# Design review: a minibinder against FliW

The target is the flagellar biosynthesis protein FliW from Campylobacterales.

Target sequence: MQLEVASPILGFEEIEDYELQKIDDYFYTLKHDTISFTLTEPGKLRSYAFDLPPFYAVKLEAEASSDLLVLAIVILQNPIENSVINFLAPIVFNREKKVLVQVPLDEQKYHDFGIAEQISRYL

Starting binder sequence: GESRAERILKALERLYEDFDEPAVYQAEMNLEAMEDLLNSSDFREEEERAVEEYIRKKREALEEGGYSEEETEKVIEELTLRIRFEFKEDDQ

In silico complex, binder last:
């Protein structure tokens, strides 16, 4: 699925669109040319809840009935159980409007969301 | 069958077999950029101001289009609807 960037993936602000692809039951890729990210659903690993700040809800063109997907970036490591997940900056997708945003959350509000938590902690 | 942990680890192993060193580097760059934003930016205040400006412009457009104050406030309430995220509990 091809999506437009409504609020950038930090460090990659020049990229205006990505292709989202589900690889398997747990992982997705997000790609543009040679740029690639591995993503996972944080809600499948842990209890995961946040309020979407209005800025991002507007950017996503979100409505009460919107089909929203929440994913988090995985940094693959060796050994693989040491791979880390950034729970504090989810990427949110509106699959109906075909837009995405990365949402840097307030660490003071979400004390239990680490920026580099090992996936083994949640297995 | 396999446990959830076993399934996730197998999926990670398949990803690692296709290891793309640039992709790991790109994820690390994103993490560094996020750390910089959190440490040195008033981005929440900028985001709040941007939302306020968006609402102000929307209100003006609705009133120019003939909406009453009540109609305008209903539209604004819908635009500022909080998005509720859904918990996905672990399935064992």
């Amino acid at each position: 699925m091809q999506l437009e960037v409504a609020s950038p993936i930090l460090g990659f602000e020049e990229i205006e669109d990505y292709e989202l692809q589900k690889i398997d039951d747990y992982f997705y890729t997000l790609k543009h040319d040679t740029i690639s990210f591995t993503l996972t659903e944080p809600g499948k690993l842990r209890s995961y809840a946040f309020d979407l700040p209005p800025f991002y809800a507007v950017k996503l063109e979100a409505e009460a009935s919107s089909d929203l997907l929440v994913l988090a970036i995985v940094i693959l490591q060796n050994p693989i159980e040491n791979s880390v997940i950034n729970f504090l900056a989810p990427i949110v997708f509106n699959r109906e409007k075909k837009v995405l945003v990365q949402v840097p959350l307030d660490e003071q509000k979400y004390h239990d969301f680490g920026i580099a938590e090992q996936i083994s902690r949640y297995l | 069958g396999e446990s959830r942990a076993e399934r996730i680890l197998k999926a990670l192993e398949r990803l690692y077999e296709d290891f793309d060193e640039p992709a790991v580097y790109q994820a690390e760059m994103n993490l560094e950029a996020m750390e910089d934003l959190l440490n040195s930016s008033d981005f929440r205040e900028e985001e709040e101001r941007a939302v306020e400006e968006y609402i102000r412009k929307k209100r003006e457009a609705l009133e120019e289009g003939g909406y009453s104050e009540e109609e305008t406030e209903k539209v604004i309430e819908e635009l500022t609807l909080r998005i509720r995220f859904e918990f996905k509990e672990d399935d064992q």

All structures and effects described here are computed predictions, not measurements, and real binding may differ.

## Helix 1, helix 2 and the C-terminal segment

The first variant puts R4K in binder helix 1, and predicted affinity stays level. Arginine hydrogen-bonds to the backbones of target K44 and Y122, whereas lysine reaches only K44, so the Y122 bond appears dispensable. The starting design remains the template, the best design so far, which is replaced only when a variant outperforms it in silico.

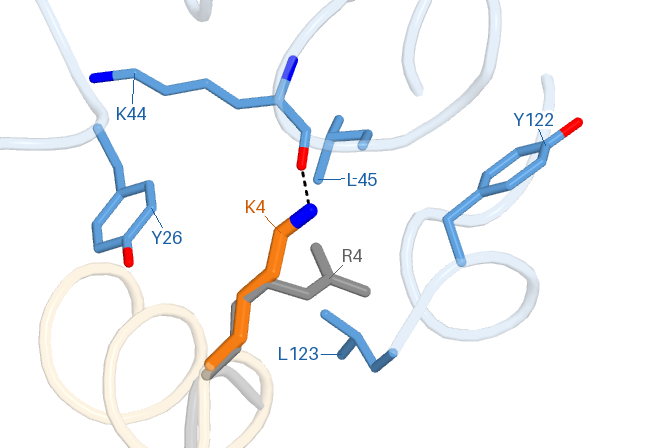
R4K beside target K44 and Y122, with the old side chain in gray, the new one in orange and target residues in blue. Throughout, dashed lines are the polar contacts of just the one model drawn; a bond that most other predictions lack is treated as absent in the text.

K88W, in the binder's C-terminal loop, is predicted to be tolerated, without benefit. Lysine grazes target G43, while tryptophan rests against target S47. The extra aromatic surface seems to add little here.

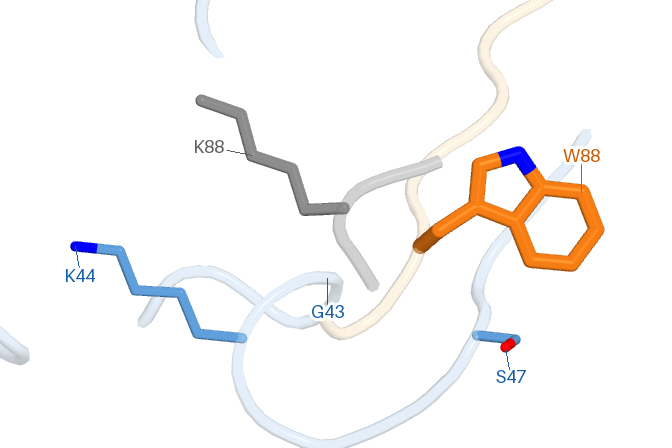
K88W with target G43, K44 and S47.

Reversing a charge in helix 2 with E28K leaves the modelled interaction about as strong. Both side chains lie against target I75, which suggests that this contact uses their carbon stems, whatever the charge at the tip.

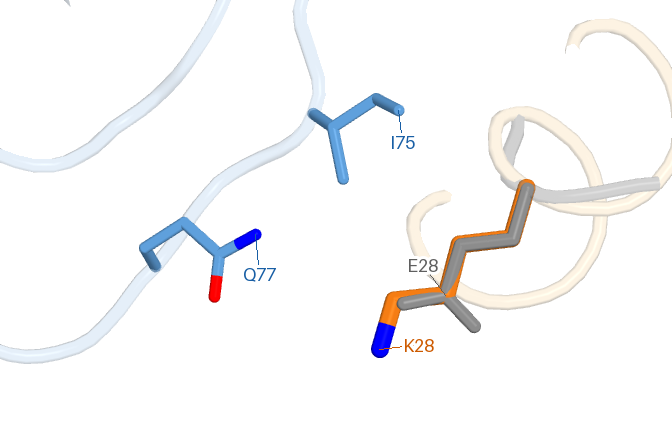
E28K near target I75 and Q77.

Q26T, in the same helix, performs like the template in silico. Threonine keeps glutamine's contacts with target F12, I35 and F37 and its hydrogen bond to the S36 backbone, but drops the bond to T34. A salt bridge also appears between binder R14 and target D24, with no net advantage.

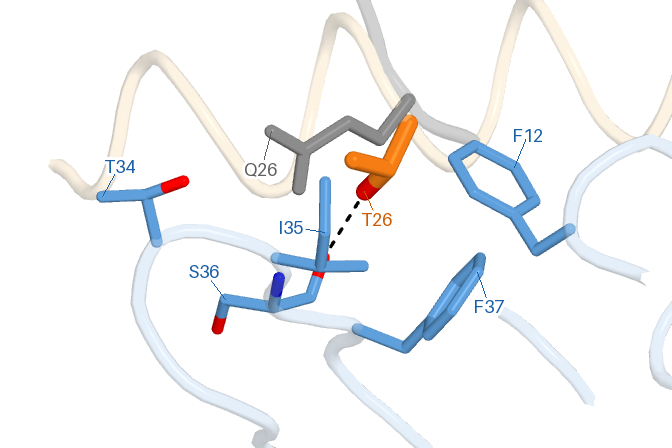
Q26T among target F12, T34, I35, S36 and F37.

With E13R in helix 1, predicted affinity holds steady. Arginine leans on target I80 as glutamate does, so either charge appears acceptable beside this nonpolar residue.

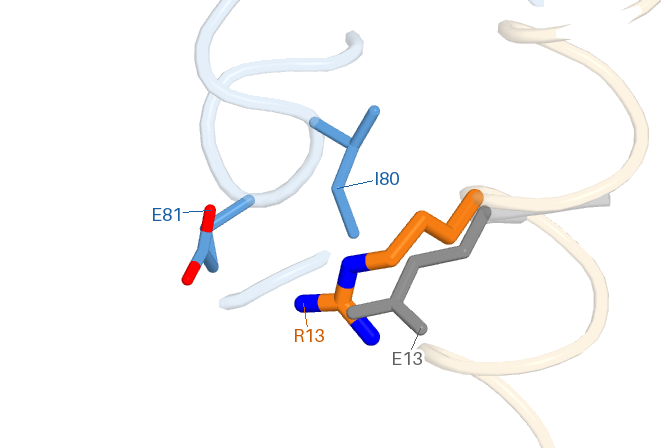
E13R next to target I80 and E81.

M29I in helix 2 is predicted to be neutral. Branched isoleucine meets the ring of target F12 just as flexible methionine does, and probably supplies similar hydrophobic cover.

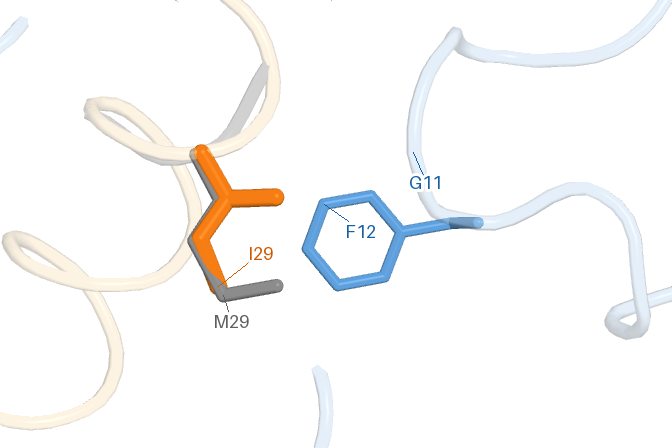
M29I alongside target G11 and F12.

F85M, in the binder's strand, makes little difference to predicted affinity. Phenylalanine sits against target F50; methionine instead contacts target P42, G43, Y48 and V70, and its backbone pairs with Y48. Binder L81 gains backbone pairing with target L52, while binder E47 loses its packing against target F55 and Y56. These shifts may cancel out.

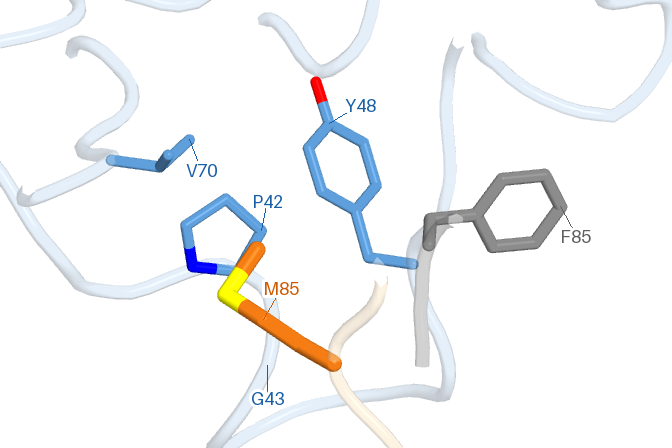
F85M with target P42, G43, Y48 and V70, the old binder overlaid on the new pose.

Q26N in helix 2 is predicted to strengthen binding and enters the template. Asparagine, a methylene shorter than glutamine, retains the contacts with target F12, I35 and F37 and the bond to the S36 backbone, giving up T34. Threonine makes the same contacts without a gain, so these alone do not explain the result. The helices may settle differently: binder A11 now touches target Y26, and binder Y16 and F19 reach target L76, although binder L9 and L31 lose some packing.

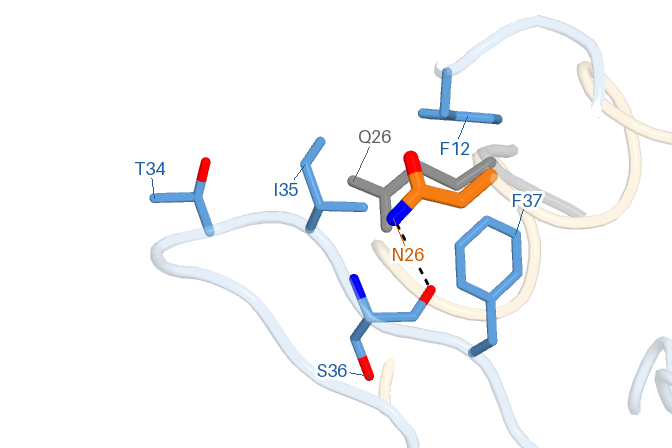
Q26N among target F12, T34, I35, S36 and F37.

K88S in the C-terminal loop leaves predicted affinity where it is. Lysine only brushes target G43 and S47, and serine brushes G43. Together with the tryptophan variant, this suggests that size and charge matter little at position 88.

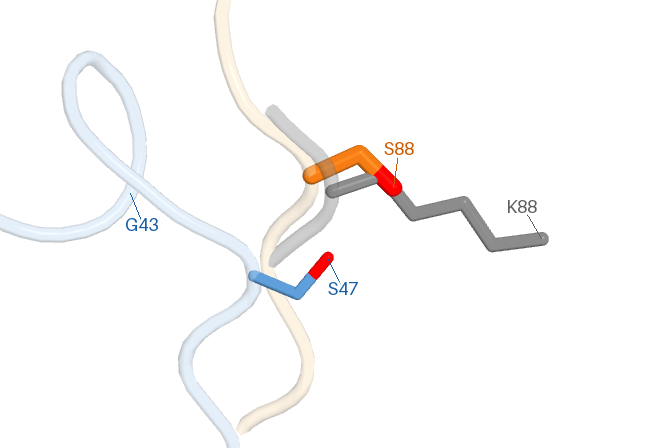
K88S near target G43 and S47.

## The helical contacts with target F12, F27 and F55

The next variant combines N26R in helix 2 with E47L in helix 3, and predicted affinity falls sharply. Arginine still touches target F12 and I35, but loses F37 and bonds to the backbone of T34 in place of S36. Glutamate 47 lies against target F55 and Y56 and hydrogen-bonds to Y56, which leucine scarcely reaches. Arginine may be too long for its site, or the loss at position 47 may be costly; this variant cannot separate them. Neither mutation is kept.

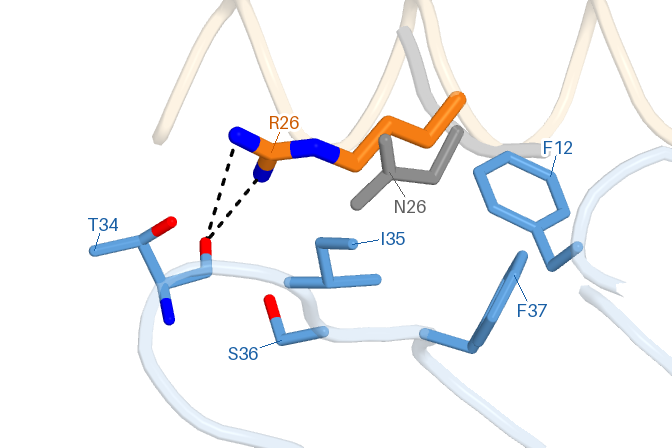
N26R with target F12, T34, I35, S36 and F37.

L15K in helix 1 makes the modelled interaction much weaker and is discarded. Leucine rests on the ring of target F27, whereas lysine leaves it for target I23. Binder Y16 also loses target L76, and binder E28 loses target I75. The likely cause is a charge placed in a hydrophobic cluster, where it can neither stay well hydrated nor replace leucine's packing.

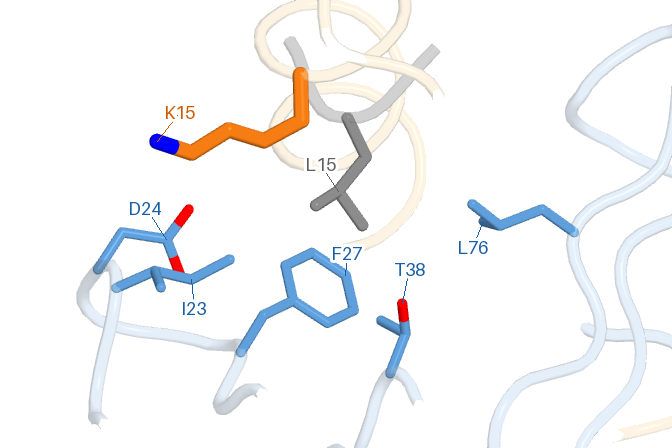
L15K amid target I23, D24, F27 and L76.

With V51S in helix 3, predicted affinity rises. Valine makes nonpolar contact with target P54 and F55; serine stays against P54 and hydrogen-bonds to the F55 backbone. Binder I55 and L79 also reach P54, though some contacts elsewhere lapse, including the bond from binder Y16 to target N78. A small hydroxyl side chain plausibly satisfies the target backbone while letting its neighbours approach. The template now carries Q26N and V51S.

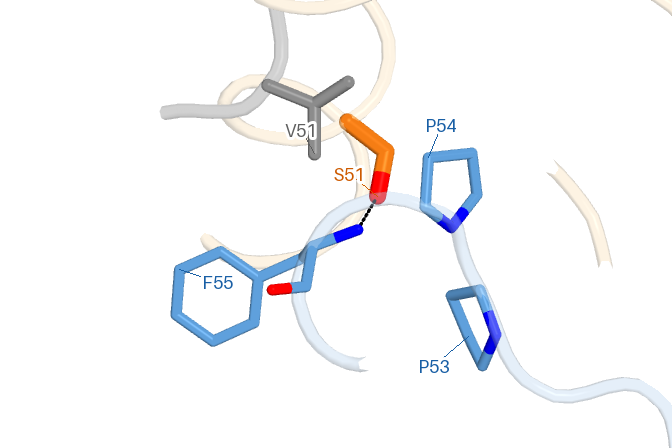
V51S beside target P53, P54 and F55.

## The C-terminal loop

E89L and D90Q, made together in the binder's tail, are predicted to weaken binding. Neither original residue has a persistent target contact. Leucine 89 now lies against target K44 and R46, while glutamine 90 stays free. Further away, binder I55 and L79 lose target P54, and binder T80 loses target D51. The cost could come from that rearrangement or from removing negative charge near a basic stretch of FliW. Neither mutation can be blamed alone, and both are dropped.

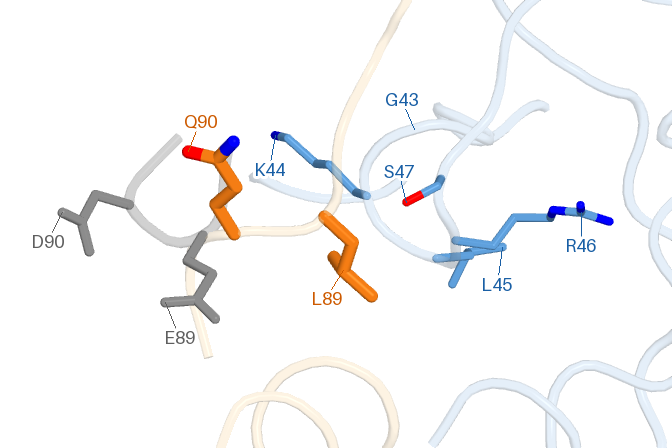
E89L and D90Q with target K44, R46 and S47, the old binder overlaid on the new pose.

E86P, just after the strand, is predicted to be tolerated but brings no gain. Glutamate and proline both merely skim target S47, so there seems to be little side-chain interaction to lose.

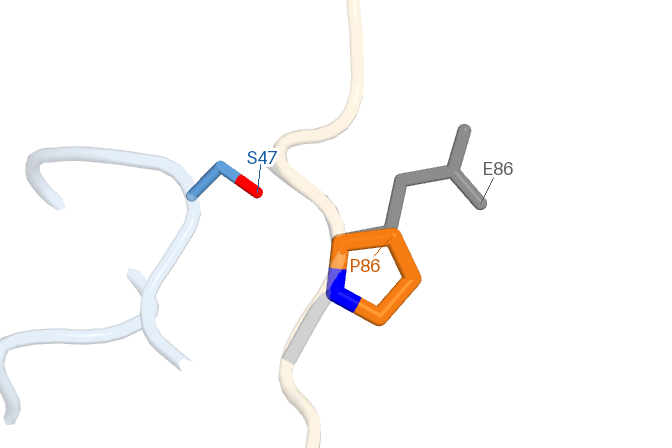
E86P next to target S47.

The F87L variant matches the template in silico. Leucine loses phenylalanine's packing against target S47, but keeps the contacts with target K44, L45 and R46 and the hydrogen bond from its own backbone to S47. An aromatic ring appears unnecessary here.

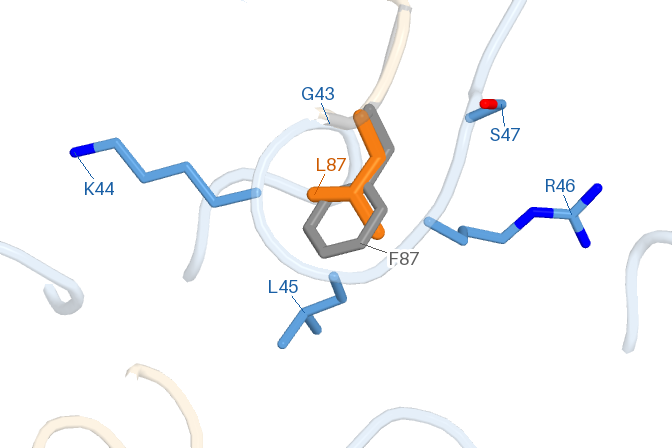
F87L along target K44, L45, R46 and S47.

Predicted affinity is essentially unmoved by D91S. Neither aspartate nor serine holds a lasting contact with FliW, consistent with a position outside the interface.

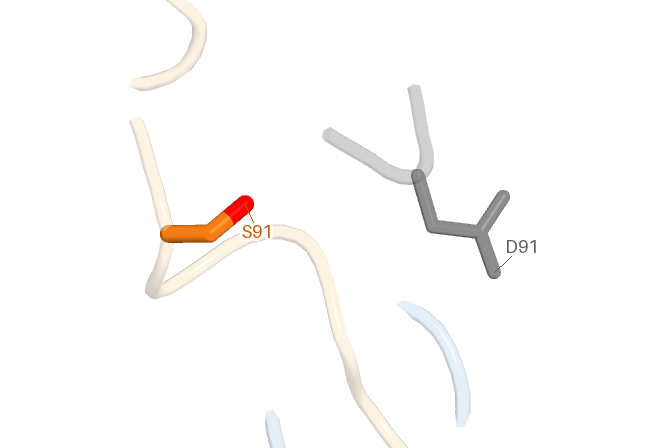
D91S, with the old binder overlaid on the new pose and no target residue near enough to draw.

## Helices 3 and 4

Pairing Y54E in helix 3 with L79M in helix 4 makes the modelled interaction stronger, and both join the template. Their partners are unchanged: glutamate follows tyrosine against target V58, and methionine follows leucine against target P54. Elsewhere, binder R44 trades hydrogen bonds to the backbones of target P104 and L105 for a salt bridge with target D106, and binder E47 meets target P53. Helix 3 may be seated more favourably, but the direct contacts do not explain the gain, and neither mutation can take sole credit.

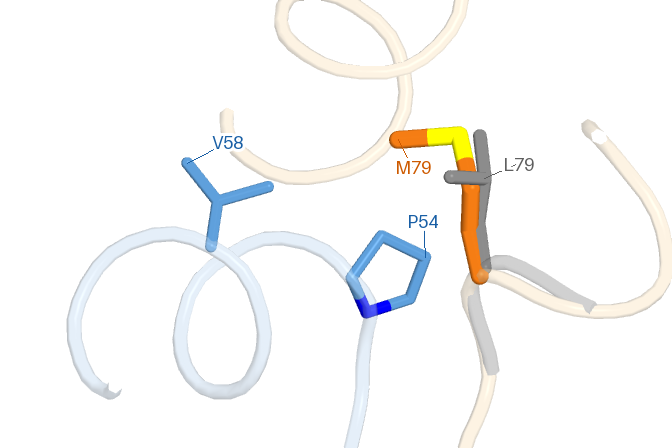
L79M with target P54 and V58.

K57R in helix 3 has no appreciable effect on predicted affinity and is not adopted. The positive charge is conserved, and neither side chain engages the target consistently.

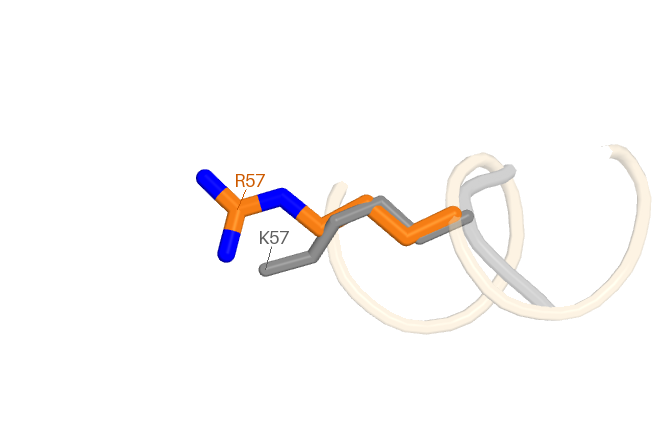
K57R, with no target residue close enough to show.

## The interface as a whole

The best design carries Q26N, V51S, Y54E and L79M. It outperforms the starting binder in silico by a wide margin, and its interface is predicted with confidence.

Final binder sequence: GESRAERILKALERLYEDFDEPAVYNAEMNLEAMEDLLNSSDFREEEERASEEEIRKKREALEEGGYSEEETEKVIEEMTLRIRFEFKEDDQ

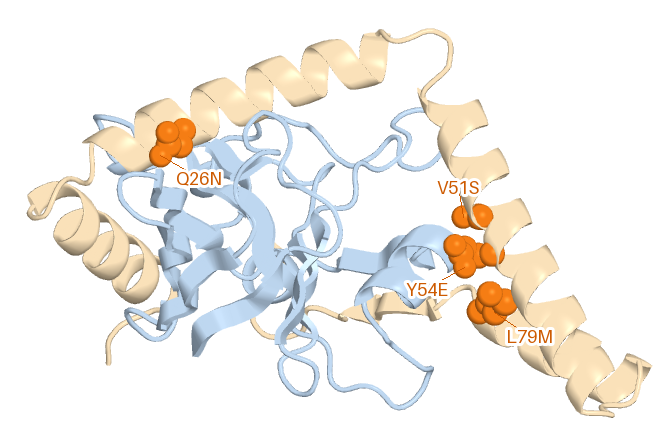
The final complex, with the target in pale blue, the binder in pale orange and side chains that differ from the start as orange spheres.

The predictions favor a binder with broad hydrophobic coverage of FliW. In helix 1, binder A11, L12 and L15 gather around target F27, and position 15 appears to need a nonpolar side chain such as leucine. In helix 2, binder A33 and M34 cover target L10. The strand residues L81, I83 and F85 pair through their backbones with target L52, F50 and Y48. Most of these positions are not mutated here, so their importance is inferred from the modelled structure.

The predictions also favor short polar side chains where the target offers its backbone: asparagine at binder position 26 for target S36, and serine at 51 for target F55. Glutamate at 54 and methionine at 79 are supported as a pair. Binder positions 4, 13, 28, 29, 57, 85 to 88 and 91 accept the substitutions tried, with no predicted gain.

The mutations to avoid, on these predictions, are lysine at binder position 15, N26R combined with E47L and, less severely, E89L combined with D90Q.